Mutating a minibinder against Polaromonas RidA

The surface this binder covers on the enamine deaminase RidA, from an unclassified Polaromonas, is mainly one face of a helix and the strands beside it. A 94-residue minibinder lays its own strands across that patch.

Target sequence: MQDLRWPSAAGGRSRVVARDAQVFAVANASDAGLDFAGQLAQTLAMLDAHLAHVGASRASLLSVQIFLTDFQHKPVLDAAWREWIGDDSATWPQRAVIGAQLDGGLLVEMVVTAFR

Starting binder: GKKERERLAKKYKKKLKKELKKYVKEKYGLKVKILDIDAKELEEIPPDRYALVLDARARDKKGDEYMGSAAVDVDAKKNKVEIISALARLLKKR

Predicted structure:
Amino acid sequence: MQDLRWPSAAGGRSRVVARDAQVFAVANASDAGLDFAGQLAQTLAMLDAHLAHVGASRASLLSVQIFLTDFQHKPVLDAAWREWIGDDSATWPQRAVIGAQLDGGLLVEMVVTAFR
Amino acid sequence: GKKERERLAKKYKKKLKKELKKYVKEKYGLKVKILDIDAKELEEIPPDRYALVLDARARDKKGDEYMGSAAVDVDAKKNKVEIISALARLLKKR
Repeated sequence: MQDLRWPSAAGGRSRVVARDAQVFAVANASDAGLDFAGQLAQTLAMLDAHLAHVGASRASLLSVQIFLTDFQHKPVLDAAWREWIGDDSATWPQRAVIGAQLDGGLLVEMVVTAFR
Repeated sequence: GKKERERLAKKYKKKLKKELKKYVKEKYGLKVKILDIDAKELEEIPPDRYALVLDARARDKKGDEYMGSAAVDVDAKKNKVEIISALARLLKKR
């Protein structure tokens, strides 16, 4: 049995791990100095890259928790998410948006599971 | 690391710009010039494949500028890049 993963440069954790069909991933912006839209674009690109790294995709998503520092950003989040996740409702994951403080200047972070 | 992702971005710069322009046109119906590419993350999938995340700045015919983030698959054995996805936002007045 061979796990696939993308280790964090910080050590002690992985950005994505897959074992058999189960996938666990996290994504956030690499540049916390960007405005919300910029951080969100980086976060979604990171999520796509993490999923693809282990042979998964957006269509593989089961559960998504989105941590948001300011709910004034939610309209921008919802619009970008709707475009990103697409129109095939059979593939839409469970999703919750949760208010939270995030490290440094991060404005959004996504914690996901997938089944590939 | 950092030096490896910058080296890969430089090596594939023309292919990345070409594929990003194509992706943006096909996905959004928008014709842009890619002005700059900045590699943000890299992970190797041995022996010769890489997952690359980058930011790119672009400008359309009307002069509107965009900043986008893209997930890219690099096949170094075949010298090929594929845009997995890109999401762009409009930059105001720049």

All structures and binding outcomes here are computed, and none has been checked by experiment. Every mutation is in the binder, and each variant is built on and compared with the incumbent, the best design so far.

Q: Binder Ala71 rests against target Asp48 and Ala49, while binder Ile84 grazes target Ala52. Is predicted binding up, down or flat after Ala71Phe + Ile84Trp?

A: Down. No reliable bound arrangement emerges, so there are no new contacts to read. The aromatic rings may be too bulky to fit against the helix, but neither can be blamed individually.

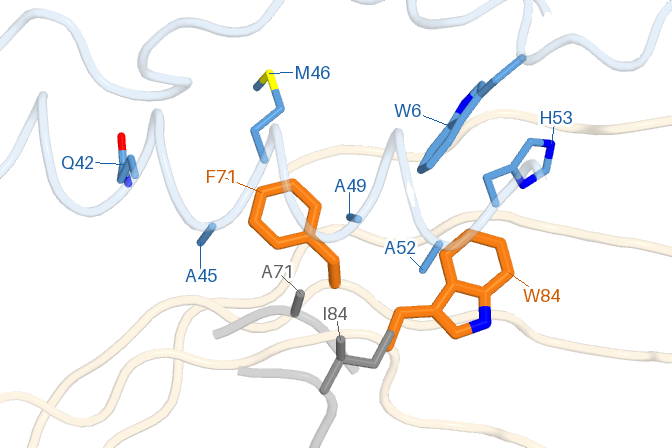
Ala71Phe + Ile84Trp near target Asp48's neighbours Ala45, Ala49 and Ala52, with old side chains gray, new ones orange and target residues blue. Dashes in these pictures mark polar contacts in a single prediction; the text goes by what most predictions agree on, which may be fewer bonds.

Q: Binder Leu42, on the first strand, only brushes target Trp6. Does Leu42Met hurt predicted binding?

A: No, it helps, and the variant becomes the incumbent. Methionine touches Trp6 just as lightly, so the contacts do not explain the gain.

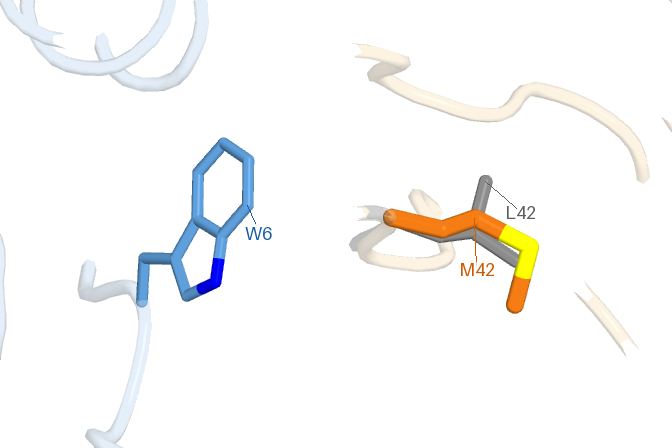
Leu42Met beside target Trp6.

Q: Binder Ala51, on the second strand, lies against target Trp6. Does modelled binding survive Ala51Ile intact?

A: Yes, and it improves greatly, so Ile51 is carried forward. It keeps Trp6 and also reaches target Ala49 and His53, probably filling a hydrophobic space that a methyl group leaves open. The gain comes despite looser packing of binder Asp55 against target Gln42 and binder Ser85 against target Asp48.

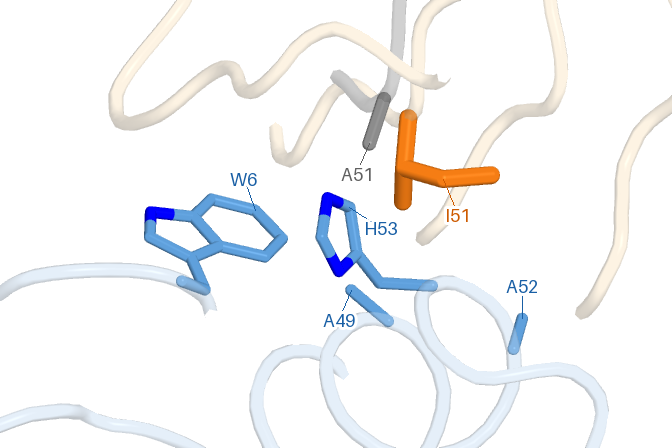
Ala51Ile with target Trp6, Ala49, Ala52 and His53.

Q: Binder Met42 makes glancing contact with target Trp6. Does the reversal Met42Leu send predicted binding up, down or flat?

A: Down, so methionine stays. Leucine grazes Trp6 too, and binder Arg89 gains a salt bridge to target Asp35. The preference for methionine thus holds with Ile51 present, still without an explanation in the contacts.

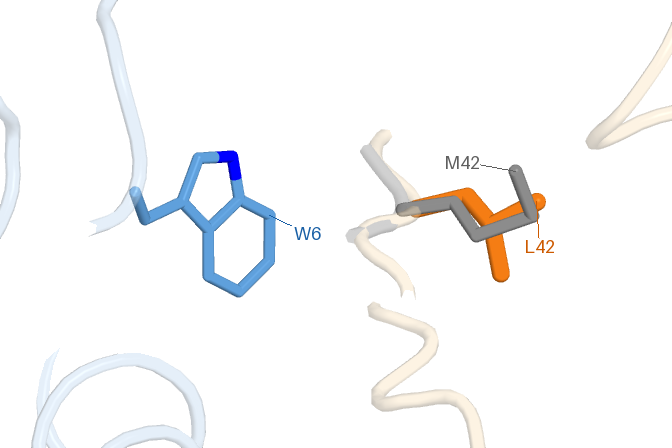
Met42Leu beside target Trp6.

Q: Binder Lys40, on the first strand, skims target Ser30 and Gln42; binder Arg94, at the chain's end, has no lasting target contact. Does Lys40Leu + Arg94Lys hurt computed binding?

A: No, it helps, and both mutations join the incumbent. Leu40 settles against target Ser30, Gln42 and Met46, while Lys94 remains unengaged. Binder Val53 gains contact with target Ala45, and binder Asp55 again lies snugly against Gln42. An uncharged side chain beside Met46 is a plausible cause, but the mutations are never tested separately.

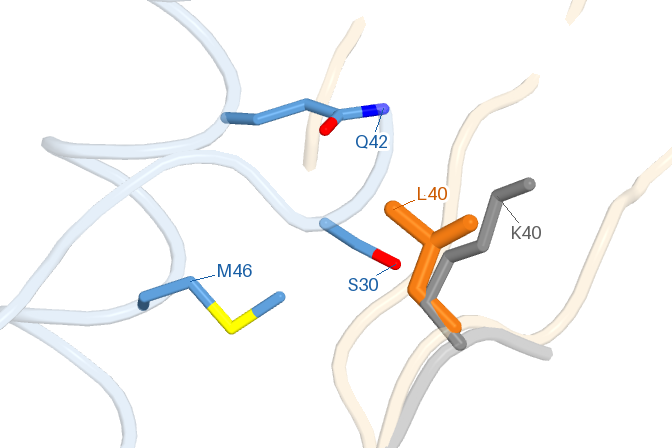
Lys40Leu with target Ser30, Gln42 and Met46.

Q: Binder Lys31, in a loop, has no steady hold on the target, whereas binder Glu43 leans on target Trp6 and His53. Does predicted binding survive Lys31Asp + Glu43Asp intact?

A: Yes, it is about the same, and the incumbent stays. Asp31 makes no lasting contact either. Asp43 keeps both partners and adds a hydrogen bond to His53.

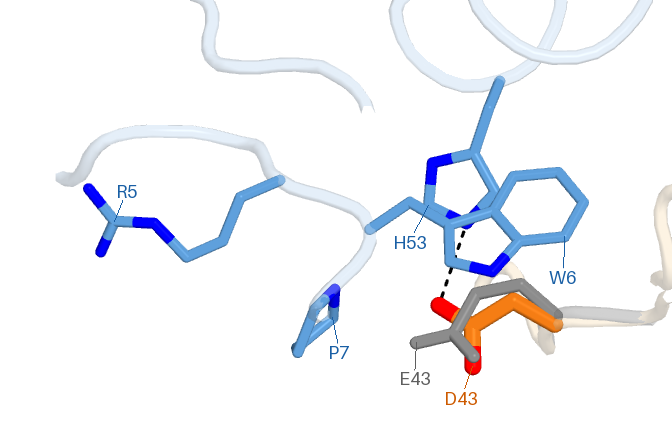
Glu43Asp with target Arg5, Trp6, Pro7 and His53.

Q: Binder Glu43 again starts against target Trp6 and His53. Is modelled binding up, down or flat after Glu43Asp alone?

A: Flat, so it is not adopted. The hydrogen bond to His53 reappears, but may merely replace bonds to water. The matching outcomes suggest that Lys31Asp has little effect.

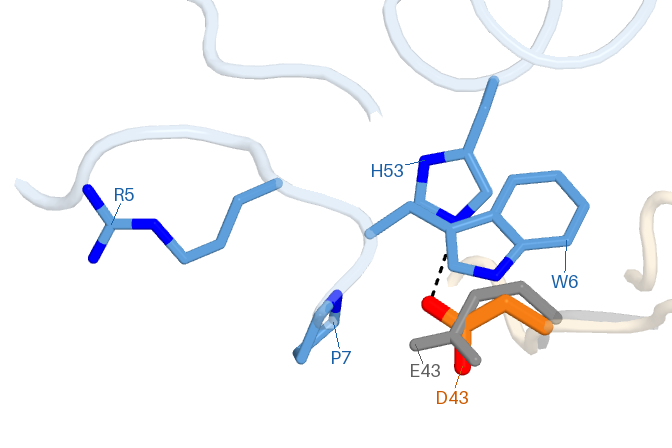
Glu43Asp with target Trp6 and His53.

Q: Binder Ser69, on the third strand, sits against target Ala41 and Gln42. Does Ser69Asp hurt predicted binding?

A: Yes, it hurts. Aspartate touches the same residues, but binder Asp55 loses its packing against Gln42. A carboxylate is costly to shield from water, and this one may also repel Asp55.

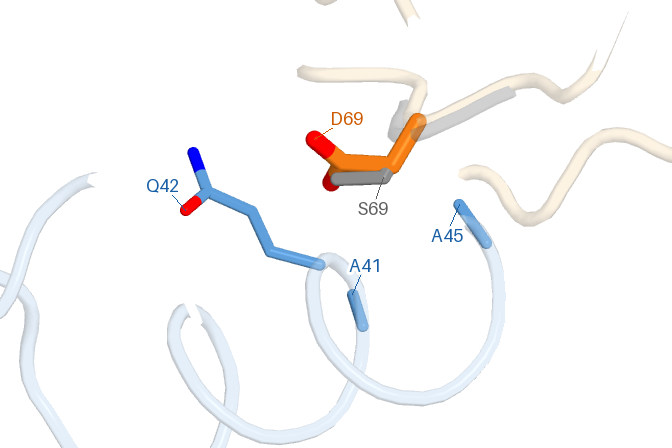
Ser69Asp with target Ala41, Gln42 and Ala45.

Q: Binder Ile45, on the first strand, contacts target His53. Does computed binding survive Ile45Val intact?

A: Yes, intact, with no gain to displace the incumbent. Valine still meets His53, suggesting that isoleucine's extra carbon contributes little.

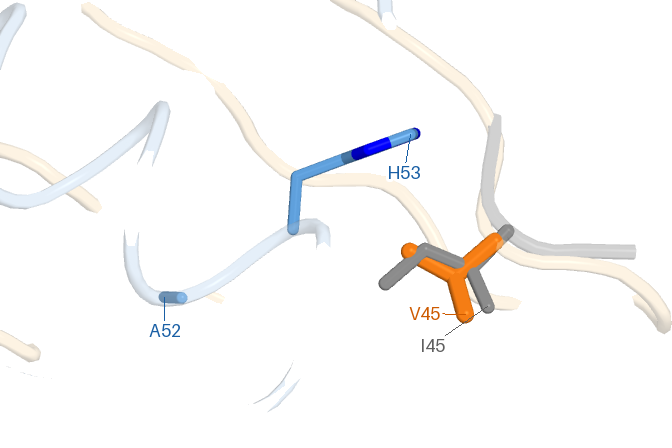
Ile45Val with target Ala52 and His53.

Q: Binder Asp55, on the second strand, nestles against target Gln42 and hydrogen-bonds to it. After Asp55His, is predicted binding up, down or flat?

A: Down. Histidine loses the hydrogen bond and hardly reaches Gln42. Binder Leu40 also slips from target Ser30, although binder Met67 picks up target Leu34. The ring probably cannot reproduce the way a compact carboxylate meets the glutamine.

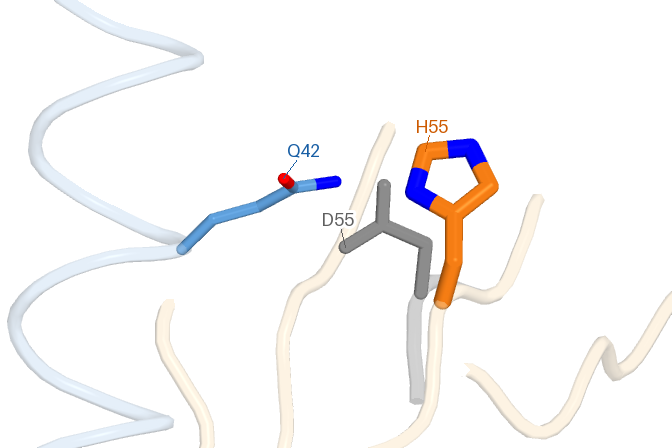
Asp55His beside target Gln42.

Q: Binder Ser85, on the fourth strand, touches target Asp48 and hydrogen-bonds to it. Does Ser85Asp hurt modelled binding?

A: Yes, it does. Asp85 forms a salt bridge with target Arg58, but trades the hydrogen bond for a negative charge close to Asp48. That exchange likely outweighs both the bridge and the new contacts of binder Ile51 with target Ala52 and binder Ile84 with Asp48.

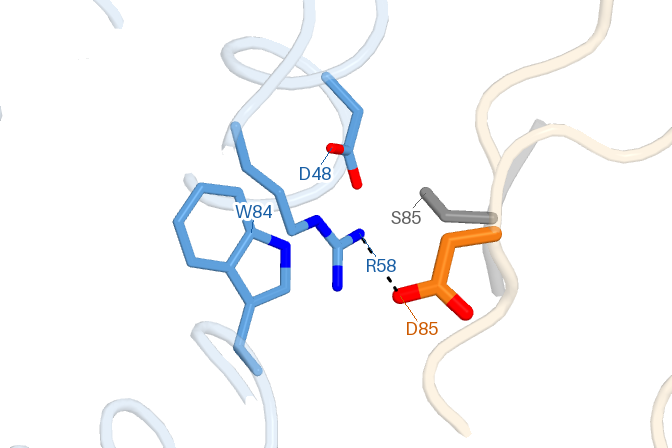
Ser85Asp with target Asp48 and Arg58.

Q: Binder Ala71, on the third strand, fits against target Asp48 and Ala49. Does predicted binding survive Ala71Thr intact?

A: No, it weakens, even though threonine keeps both contacts and hydrogen-bonds to the backbone of target Ala45. The gap may be too narrow for a branched side chain, which would also fit the result of the earlier variant containing Phe71.

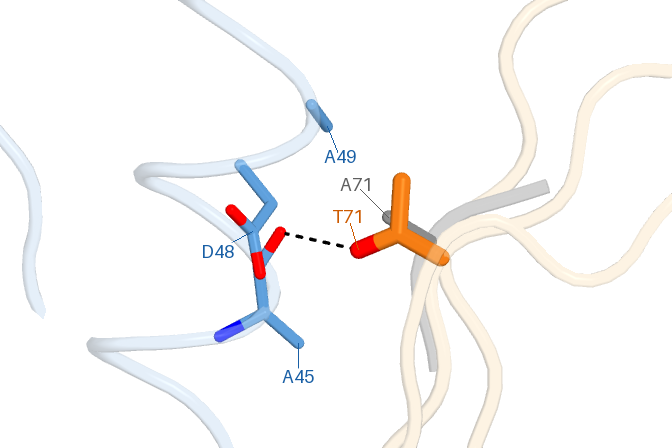
Ala71Thr with target Ala45, Asp48 and Ala49.

Q: Binder Leu87, on the fourth strand, covers target Ala41. Does Leu87Tyr move computed binding up, down or leave it flat?

A: It stays flat, and leucine remains. Tyrosine keeps Ala41 and extends to target Ala80 and Glu83. There seems to be room for a ring here, but the wider contact brings no clear benefit.

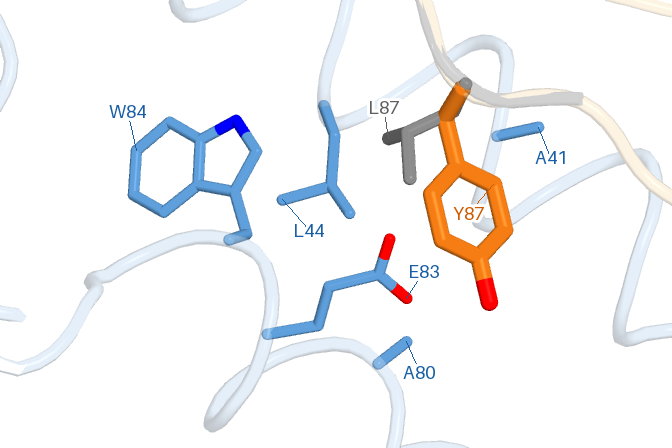
Leu87Tyr with target Ala41, Ala80 and Glu83.

Q: Binder Glu43 touches target Trp6 and His53, and binder Ser85 hydrogen-bonds to target Asp48. Does Glu43Asp + Ser85Asp hurt predicted binding?

A: Yes, it hurts. Asp43 bonds to His53, and Asp85 again pairs with target Arg58 while sitting near Asp48. Binder Ile84 and Leu87 gain contacts with target Asp48 and Ala45, respectively. The single mutations point to Asp85 as the cause of the loss.

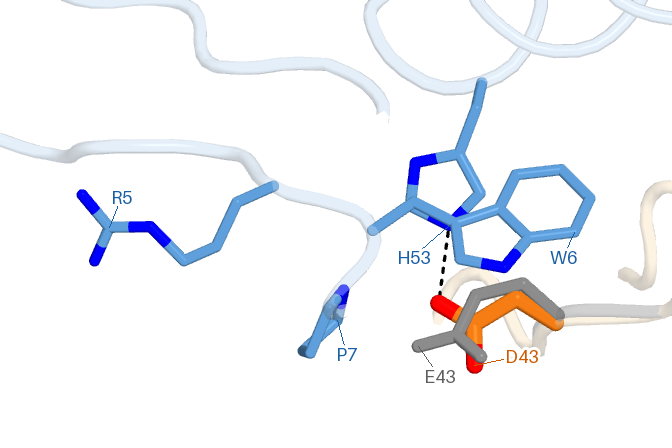
Glu43Asp with target Trp6, Pro7 and His53.

Q: Binder Ile45 meets target His53, and binder Leu87 meets target Ala41. Does modelled binding survive Ile45Val + Leu87Tyr intact?

A: Yes, essentially unchanged, so the incumbent holds. Val45 retains His53, and Tyr87 spans target Ala41, Ala80 and Glu83. Each behaves as it does alone.

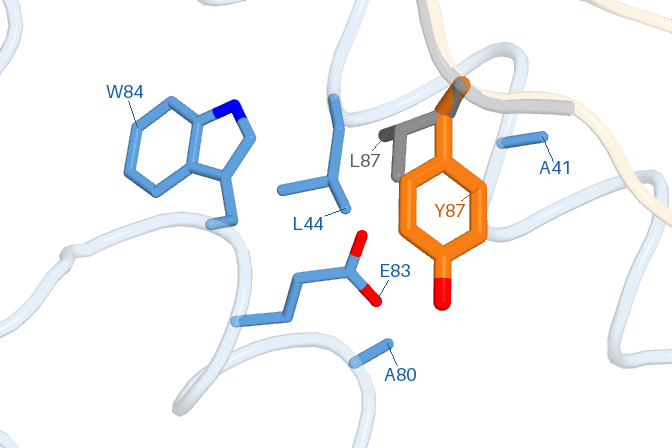
Leu87Tyr with target Ala41, Leu44, Ala80 and Glu83.

Q: Binder Ile45 rests on target His53, while binder Ser85 bonds to target Asp48. Is predicted binding up, down or flat after Ile45Val + Ser85Asp?

A: Down. Val45 keeps its contact and binder Ile84 gains one with Asp48, but Asp85 once more combines the bridge to target Arg58 with a like charge beside Asp48. Since Ile45Val is neutral alone, Asp85 is again the likely cause.

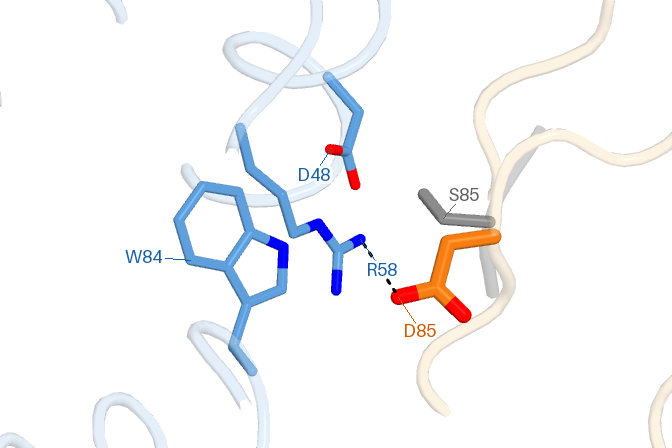
Ser85Asp with target Asp48, Arg58 and Trp84.

Q: Binder Glu43 and Ile45 both touch target His53, and Glu43 also touches target Trp6. Does Glu43Asp + Ile45Val hurt computed binding?

A: No, it is about the same, and neither mutation is kept. The shorter side chains preserve those contacts, and Asp43 adds its hydrogen bond to His53. Binder Leu40 loses touch with target Met46 at no evident net cost, which cautions against crediting that contact alone for the earlier gain.

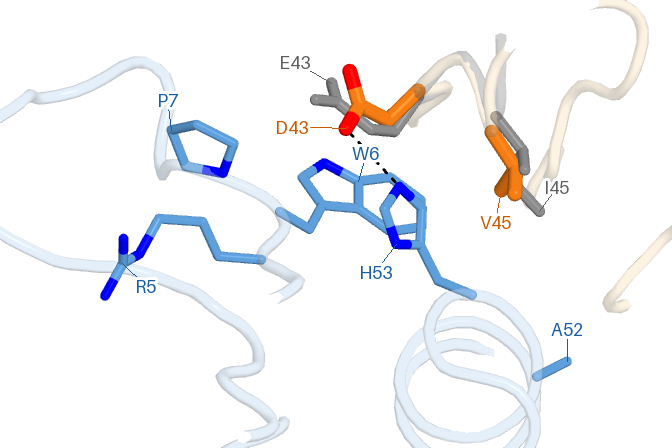
Glu43Asp + Ile45Val with target Trp6, Ala52 and His53.

The best design overall carries Lys40Leu + Leu42Met + Ala51Ile + Arg94Lys. It is predicted to bind far better than the starting binder, with a confidently modelled interface.

Final binder: GKKERERLAKKYKKKLKKELKKYVKEKYGLKVKILDIDALEMEEIPPDRYILVLDARARDKKGDEYMGSAAVDVDAKKNKVEIISALARLLKKK

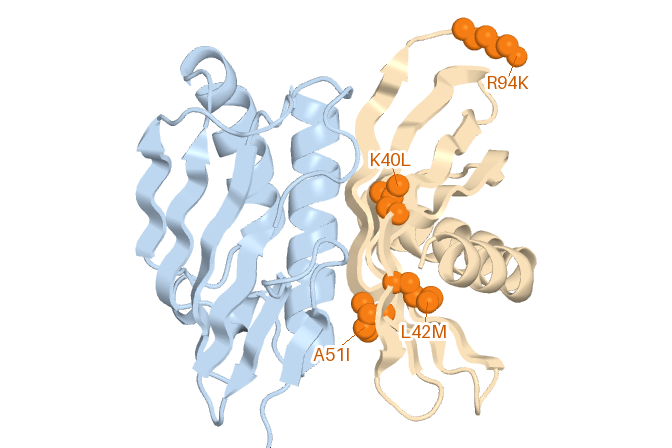
The whole final complex, with the target pale blue, the binder pale orange and side chains that differ from the start as orange spheres.

The predictions favor a binder that fills the space among target Trp6, Ala49 and His53 with a hydrophobic side chain, as Ile51 does. They prefer methionine to leucine at binder position 42, for unclear reasons. They also support Leu40 and Val53 beside target Met46, though neither is tested alone. Along the target helix, they favor small residues, Ser69 and Ala71, together with matched polar partners: Asp55 for target Gln42 and Ser85 for target Asp48.

The modelled interface also includes binder Glu41 in a salt bridge with target Arg15, the backbone of binder Glu44 bonded to target His53, and binder Arg89 against target Ala37 and Gly38, all at positions left unvaried. The binder tolerates either acid at 43, isoleucine or valine at 45, and leucine or tyrosine at 87. The predictions argue against aspartate at 69 or 85, histidine at 55, threonine at 71, and paired aromatics at 71 and 84, even where such a change offers a new hydrogen bond or salt bridge.